# Reading a nanobody interface through its substitutions

The target is a dinitrogenase iron-molybdenum cofactor biosynthesis protein from Candidatus Verstraetearchaeota, possibly one domain of it.

Target sequence: MKLAIVTDDGVNVSKHFGRAPYYLVVEVEGSSIKEKRLVPKLGHGQFHHGAHQQESRGPHMGSDQKHRAIINPISDCQVVICGGMGMGAYQSLILNGIRPIITNIDRAEEAIDAYLNGRIEDHPELIH

Starting nanobody sequence: QVQLVESGGGLVQAGDSLRLSCAASGRSVSFYDMGWFRQALGKEREFVAVIDRFRGETYYTDSVKGRFTISRDNAKNTVYLQMNSLKPEDTAVYYCARTNIYRPDIQDEAEIYKYWGQGTQVTVSS

Modelled complex:
């Protein structure tokens, strides 16, 4: 099975699903890590460059299409772990069959360990 | 503080139906795994049913499968247990419970549930 950690740096869990530039994709067999890969994630700079909003008034991609584009690199993952996200992103993950877990754990390695040991807590109060 | 308040228990005859309700305060029940447990006199609390937060998938203990249905109403922030074809062995105190812990294979263990209601008595006479 595969899980994805939303991250800015490959080390820490990001608190911002939409802004984070990477997924850390972890392939797991039983409780053993087989592989870790840092995967580029869409949304950095493209969605947060507000200074050009007037010039980008052409056909606007709907939030559903933006979420699909962001989610596509992890479409083979069963779980995504992040420190926070918007309600729209949360719902889009569920609709795409990817379980969102919202953690207050700061370190990606600790979050992975908590998941593998069946002790990771979900914190829906961190949905923004 | 989260509160879970069960209602709908009572005395019924074998073959009757009852619907239990669990009214929750705070965040929507859709963000949590919500379970029903029961405890008969002199026995340990046992798993009855769960509705999972991810896609609303439901799981039941074997003895109630096909007779009991767990459901939720997000607008009312309420979880239900529809109990059909009740039997004397269904006699117990029924508890609503909530967990935010994710375990792929352990949703039926009482120890992961942090919040519990007060319970409602169901008595099924023969």
């Amino acid at each position: 099975m595969k899980l994805a950690i939303v991250t800015d740096d490959g080390v820490n869990v990001s608190k911002h699903f939409g802004r984070a530039p990477y997924y850390l994709v972890v392939e797991v067999e039983g409780s053993s890590i087989k592989e870790k890969r840092l995967v580029p994630k869409l949304g950095h700079g493209q969605f947060h460059h507000g200074a050009h909003q007037q010039e980008s008034r052409g056909p606007h991609m709907g939030s559903d299409q933006k979420h699909r584009a962001i989610i596509n690199p992890i479409s083979d993952c069963q779980v995504v772990i992040c420190g926070g996200m918007g309600m729209g992103a949360y719902q889009s993950l569920i609709l795409n069959g990817i379980r969102p877990i919202i953690t207050n754990i700061d370190r990606a390695e600790e979050a992975i360990d908590a998941y593998l040991n069946g002790r990771i807590e979900d914190h829906p109060e961190l949905i923004h | 503080q989260v509160q879970l308040v069960e209602s709908g228990g009572g005395l019924v005859q074998a073959g009757d139906s009852l619907r239990l309700s669990c009214a929750a305060s705070g965040r929507s029940v859709s963000f949590y795994d919500m379970g029903w447990f029961r405890q008969a006199l002199g026995k340990e609390r046992e798993f009855v049913a769960v509705i999972d937060r991810f896609r609303g998938e439901t799981y039941y203990t074997d003895s109630v499968k096909g007779r009991f249905t767990i459901s939720r109403d997000n607008a009312k922030n309420t979880v239900y247990l529809q109990m059909n074809s009740l039997k004397p062995e269904d006699t117990a105190v029924y508890y609503c419970a909530r967990t935010n812990i994710y375990r792929p294979d352990i949703q039926d263990e009482a120890e992961i549930y942090k919040y519990w209601g007060q319970g409602t008595q169901v008595t099924v006479s023969s």

The target site combines a helix carrying M87, Y90 and I94, a strand carrying R99 to I101, and a stretch from Y115 to I127 that includes the acidic E121, D122 and E125. Numbering is sequential along each chain, rather than by an antibody scheme.

All structures and outcomes here are computed, so every statement about binding is a prediction. Each candidate adds substitutions to the incumbent, the best nanobody so far, and is compared with it.

## Candidate 1

Problem: What does F31R+Y102R, in CDR1 and CDR3, do to the starting design?

Solution: Predicted affinity falls sharply, and the starting design remains the incumbent. Binder F31 rests against target M87, Y90, P124 and I127. Binder Y102 lies against target R99, I101 and Y115 and hydrogen-bonds to I120, backbone to backbone. The double-arginine candidate has no reliable placement. Charges probably suit these largely nonpolar surfaces poorly, though neither substitution is isolated.

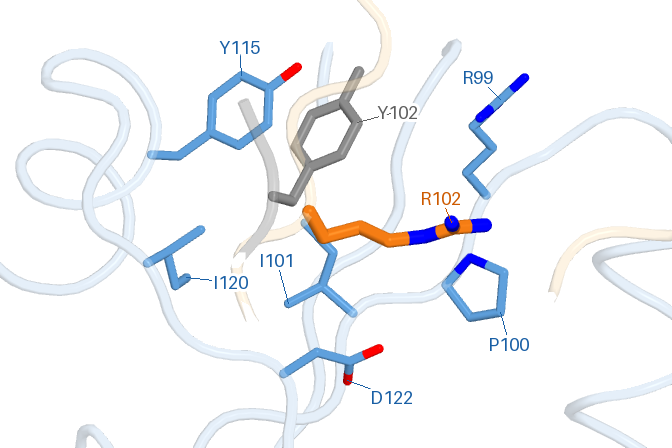
Y102R near target R99, I101, Y115 and I120, with the old side chain gray, the new one orange and target residues blue. Dashes in these pictures mark polar contacts in a single prediction; the text goes by what most predictions agree on, which may be fewer bonds.

## Candidate 2

Problem: How does R53N in CDR2 fare?

Solution: It is dropped, as predicted affinity falls. Binder R53 forms a salt bridge with target D122 while sitting near the like-charged R99. Asparagine removes that repulsion and hydrogen-bonds to R99, but loses the bridge, which appears to be worth more.

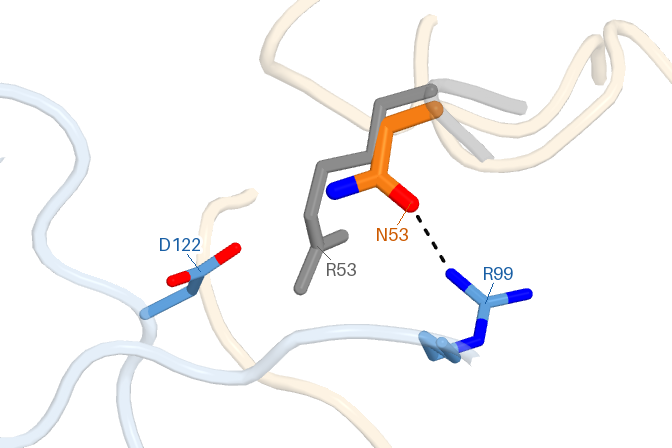
R53N beside target R99 and D122.

## Candidate 3

Problem: What follows from D52A+R53Q in CDR2?

Solution: Predicted affinity falls steeply, so the incumbent stands. Binder D52 and R53 form salt bridges with target R99 and D122, respectively. Neutral replacements can make neither bridge, which may explain why no dependable pose emerges.

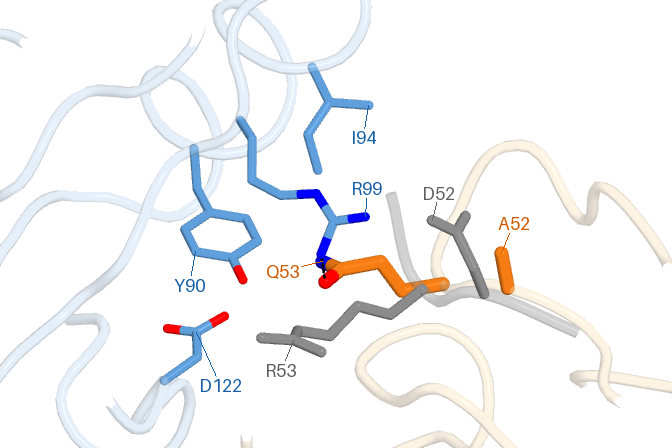
D52A+R53Q near target Y90, I94, R99 and D122.

## Candidate 4

Problem: What is the effect of R55G in CDR2?

Solution: A large fall in predicted affinity rules it out. Binder R55 only brushes target I94, L95 and G97, and glycine keeps no steady contact. Binder F54 also loses target G97 and I98, although binder Y102 gains a hydrogen bond to target R99. Glycine's flexibility may unsettle the loop.

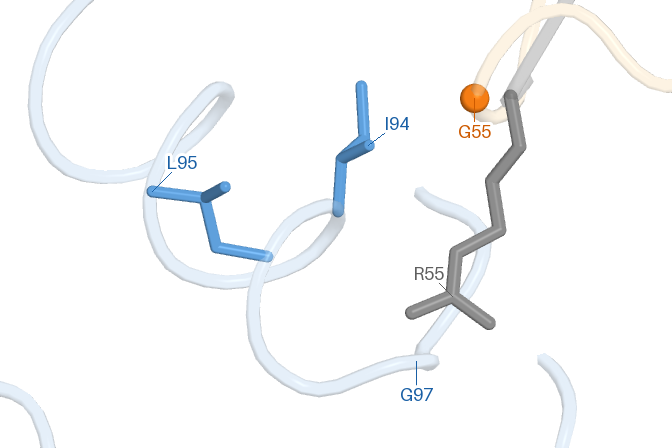
R55G near target I94, L95 and G97.

## Candidate 5

Problem: How does F54L in CDR2 compare with the incumbent?

Solution: Predicted affinity falls far below the incumbent's, and phenylalanine stays. Binder F54 covers target I94 and G97 through P100, whereas the leucine candidate cannot be placed with confidence. Hydrophobicity alone seems insufficient here, and the broad, flat ring probably matters.

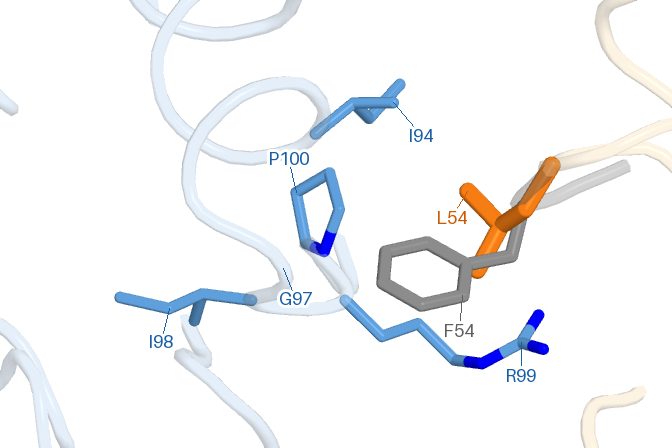
F54L against target I94, G97, I98, R99 and P100.

## Candidate 6

Problem: What does P104D+I106P in CDR3 do?

Solution: Predicted affinity rises, making this the incumbent. Binder P104 only grazes target Y115, while aspartate nestles against it and forms a hydrogen bond. Position 106 has no steady target contact before or after, though proline may stiffen the loop.

Elsewhere, binder I101 gains packing on target R119 and E121, and binder Y102 on target V79, while CDR2 gives up some contact. The gain belongs to the pair, since neither substitution is tested alone.

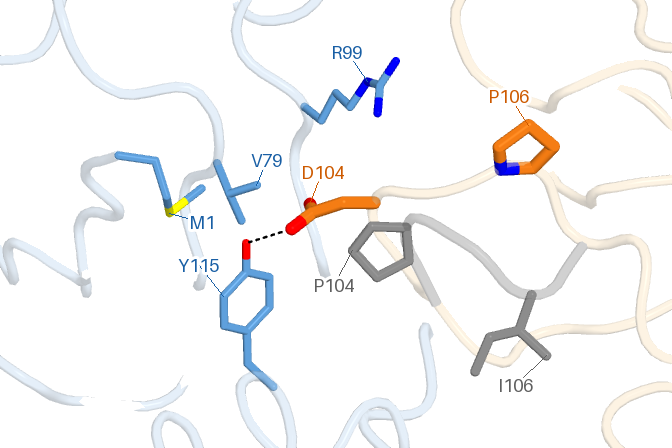
P104D+I106P with target M1, V79, R99 and Y115.

## Candidate 7

Problem: How does N100R+I101R in CDR3 fare?

Solution: The pair is rejected, with predicted affinity falling markedly. Binder R100 keeps asparagine's hydrogen bonds to the target D122 backbone, and adds a hydrogen bond to H123 and a salt bridge to E125. Binder R101 trades isoleucine's packing on target E121 for a salt bridge and hydrogen-bonds to the G118 backbone. These apparently favorable contacts do not explain the loss, though crowding and the cost of stripping water from charges might.

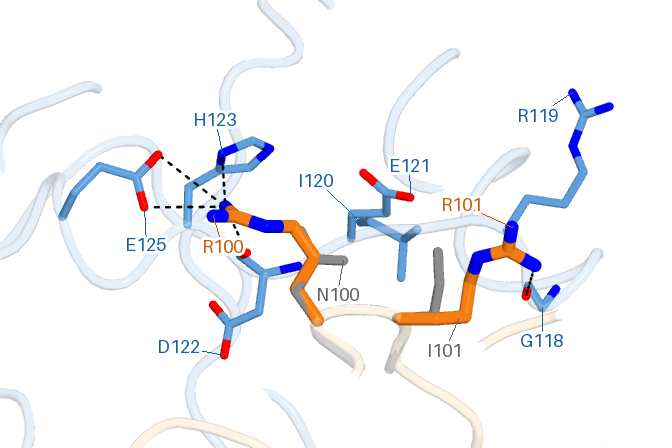
N100R+I101R along target G118 to H123 and E125.

## Candidate 8

Problem: What happens with R53I in CDR2?

Solution: Predicted affinity falls a long way, and arginine is retained. Binder I53 leans on target R99 but cannot form a salt bridge with D122. Binder F54 shifts its contacts from target P100 toward G97 and I98, and CDR3 loses some packing. As with asparagine, the missing bridge is a likely cause.

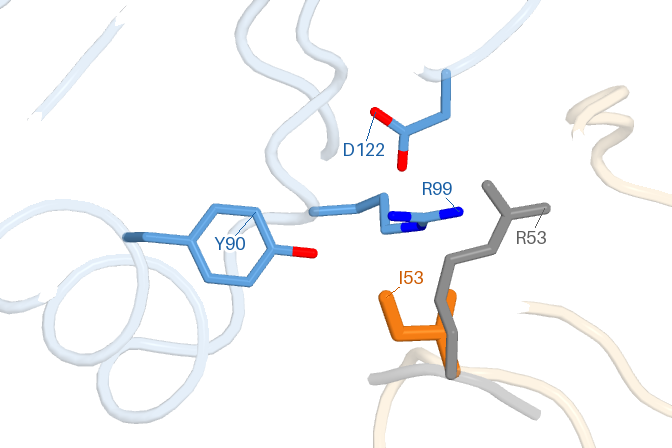
R53I near target Y90, R99 and D122.

## Candidate 9

Problem: What does R55Y in CDR2 do to the incumbent?

Solution: It takes over as incumbent, because predicted affinity rises. By now binder R55 hydrogen-bonds to the backbone of target I94. Tyrosine keeps such a bond and adds packing against I94 and R99. Together with the glycine result, this suggests that the position rewards a large side chain able to both pack and donate a hydrogen bond.

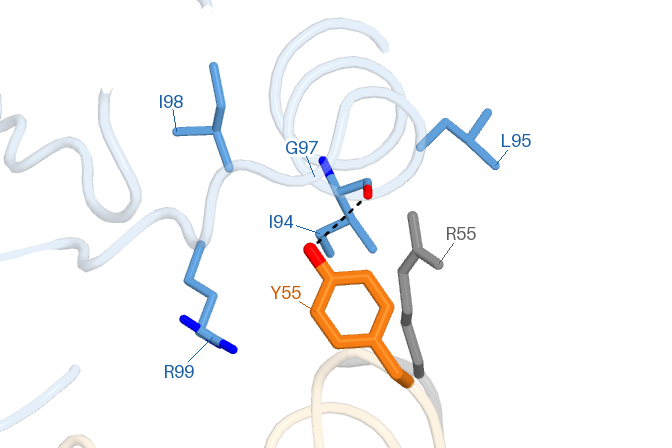
R55Y beside target I94, L95, G97, I98 and R99.

## Candidate 10

Problem: What is the result of Q107N in CDR3?

Solution: Predicted affinity rises, and the substitution joins the incumbent. Neither glutamine nor the shorter asparagine touches the target steadily, so contacts offer no explanation. An effect on loop shape is possible.

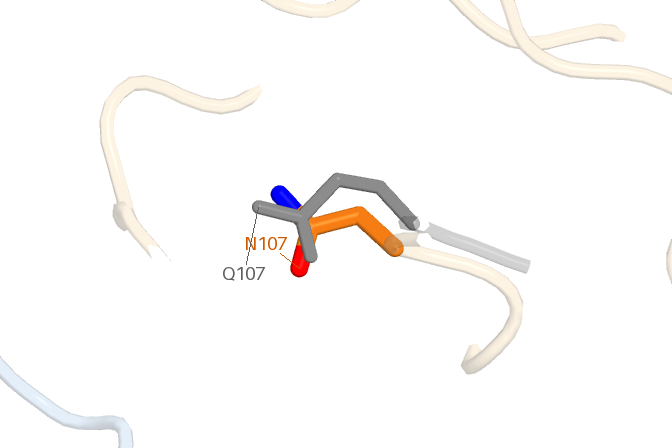
Q107N, with no target residue close enough to draw.

## Candidate 11

Problem: How does I101K+K114R in CDR3 perform?

Solution: With a steep fall in predicted affinity, it is set aside. Binder I101 sits against target R119 and E121, whereas lysine only skims G118, I120 and E121. Binder position 114 keeps its salt bridge to target E121, but binder D104 loses packing on target Y115. Weaker packing is a plausible cause, though the substitutions cannot be separated.

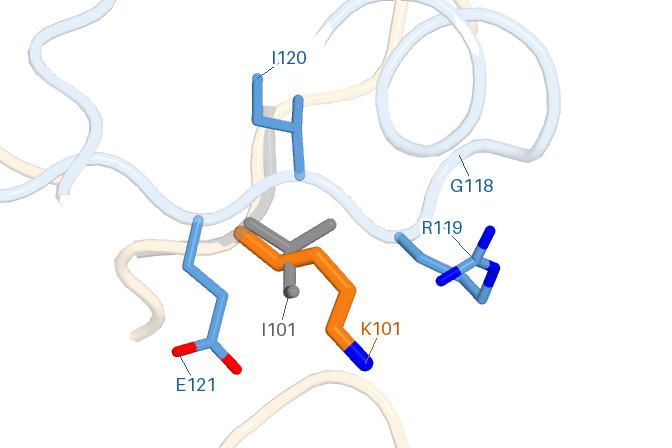
I101K near target G118, R119, I120 and E121.

## Candidate 12

Problem: What comes of R103S in CDR3?

Solution: Predicted affinity falls heavily, leaving the incumbent in place. Binder R103 lies against target G118, while the short serine makes no lasting contact and the pose shifts. The long arginine may help hold the binder's orientation.

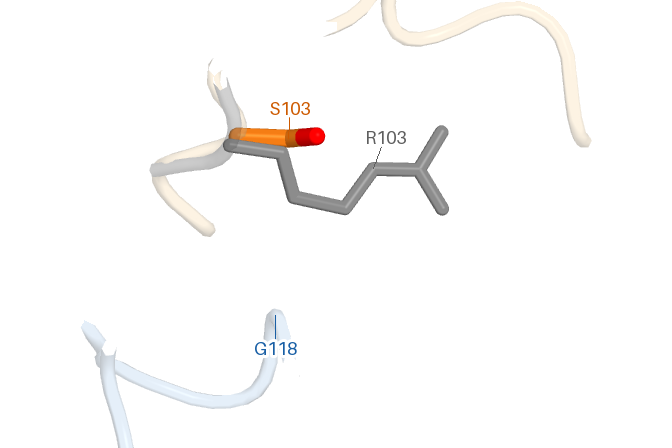
R103S near target G118.

## Candidate 13

Problem: What does F31L+Y32S in CDR1 do?

Solution: Predicted affinity falls, and neither substitution is kept. Binder L31 still reaches target Y90 and P124 but loses M87 and I127, and binder S32 gives up tyrosine's contact with P124. Binder R27 swaps packing on target E125 for a salt bridge, while binder N100 loses a hydrogen bond to the target D122 backbone. The smaller side chains probably cover this patch less well.

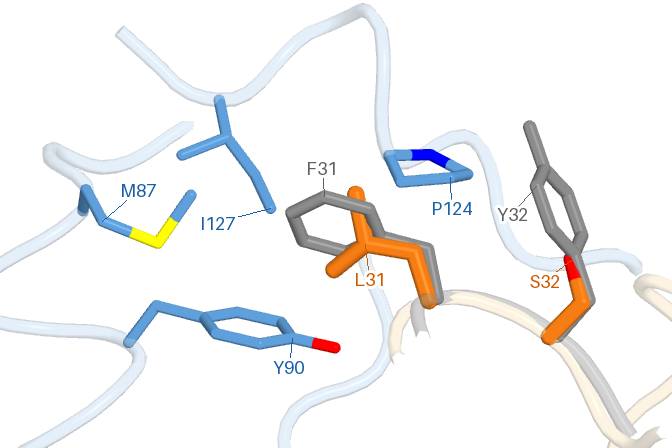
F31L+Y32S against target M87, Y90, P124 and I127.

## Candidate 14

Problem: How does Y102L+R103N in CDR3 compare?

Solution: The incumbent stays, as predicted affinity falls sharply. Binder Y102 contacts target V79, R99, I101, Y115 and I120, and binder R103 meets target G118. With both shortened, no trustworthy pose is found. Lost packing is a likely reason, but each substitution's share is unknown.

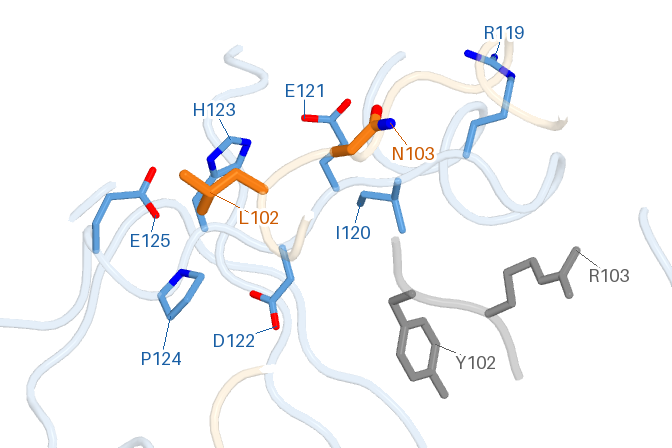
Y102L+R103N laid onto the earlier design's pose, with target R119 through E125.

## Candidate 15

Problem: What is the effect of Y32F in CDR1?

Solution: Predicted affinity holds about level, so the incumbent keeps tyrosine. Either binder ring rests on target P124, suggesting that the hydroxyl contributes little.

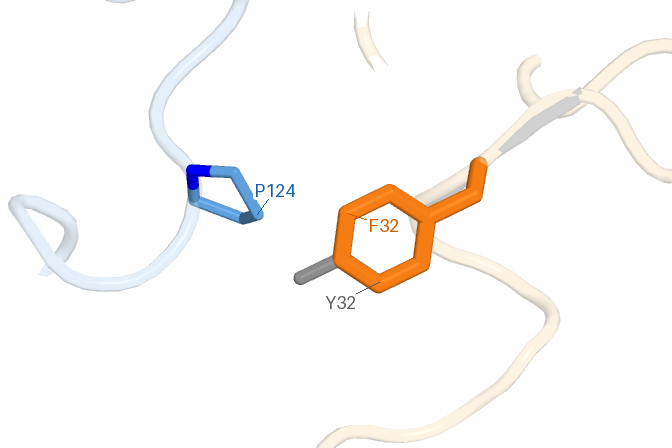
Y32F beside target P124.

## What the target wants

The best design is candidate 10, carrying R55Y+P104D+I106P+Q107N. Its modelled interface is confident, and its predicted affinity is far above the starting design's.

Final nanobody sequence: QVQLVESGGGLVQAGDSLRLSCAASGRSVSFYDMGWFRQALGKEREFVAVIDRFYGETYYTDSVKGRFTISRDNAKNTVYLQMNSLKPEDTAVYYCARTNIYRDDPNDEAEIYKYWGQGTQVTVSS

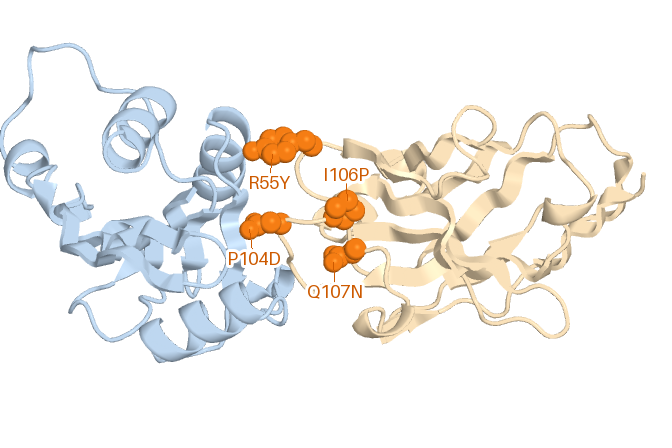
The final complex, with the target pale blue, the binder pale orange and side chains that differ from the start as orange spheres.

The predictions favor aromatic binder residues at 31 and 32 over the target patch around P124, at 54 and 55 against target I94 and R99, and at 102 beside target Y115. The evidence for 31, 32 and 102 rests mainly on paired substitutions.

They also favor keeping binder R53 for its salt bridge to target D122, and binder R103 against target G118. In the best model, binder N100 hydrogen-bonds to the target D122 backbone, binder I101 and K114 meet target E121 through packing and a salt bridge, and binder D104 hydrogen-bonds to target Y115. Binder P106 and N107 are retained without steady contacts.

The changes to avoid, according to these predictions, are shrinking the aromatic side chains, removing the charge at binder position 53, putting glycine at 55 or serine at 103, and adding positive charge at 100 to 102 simply because target acids lie nearby.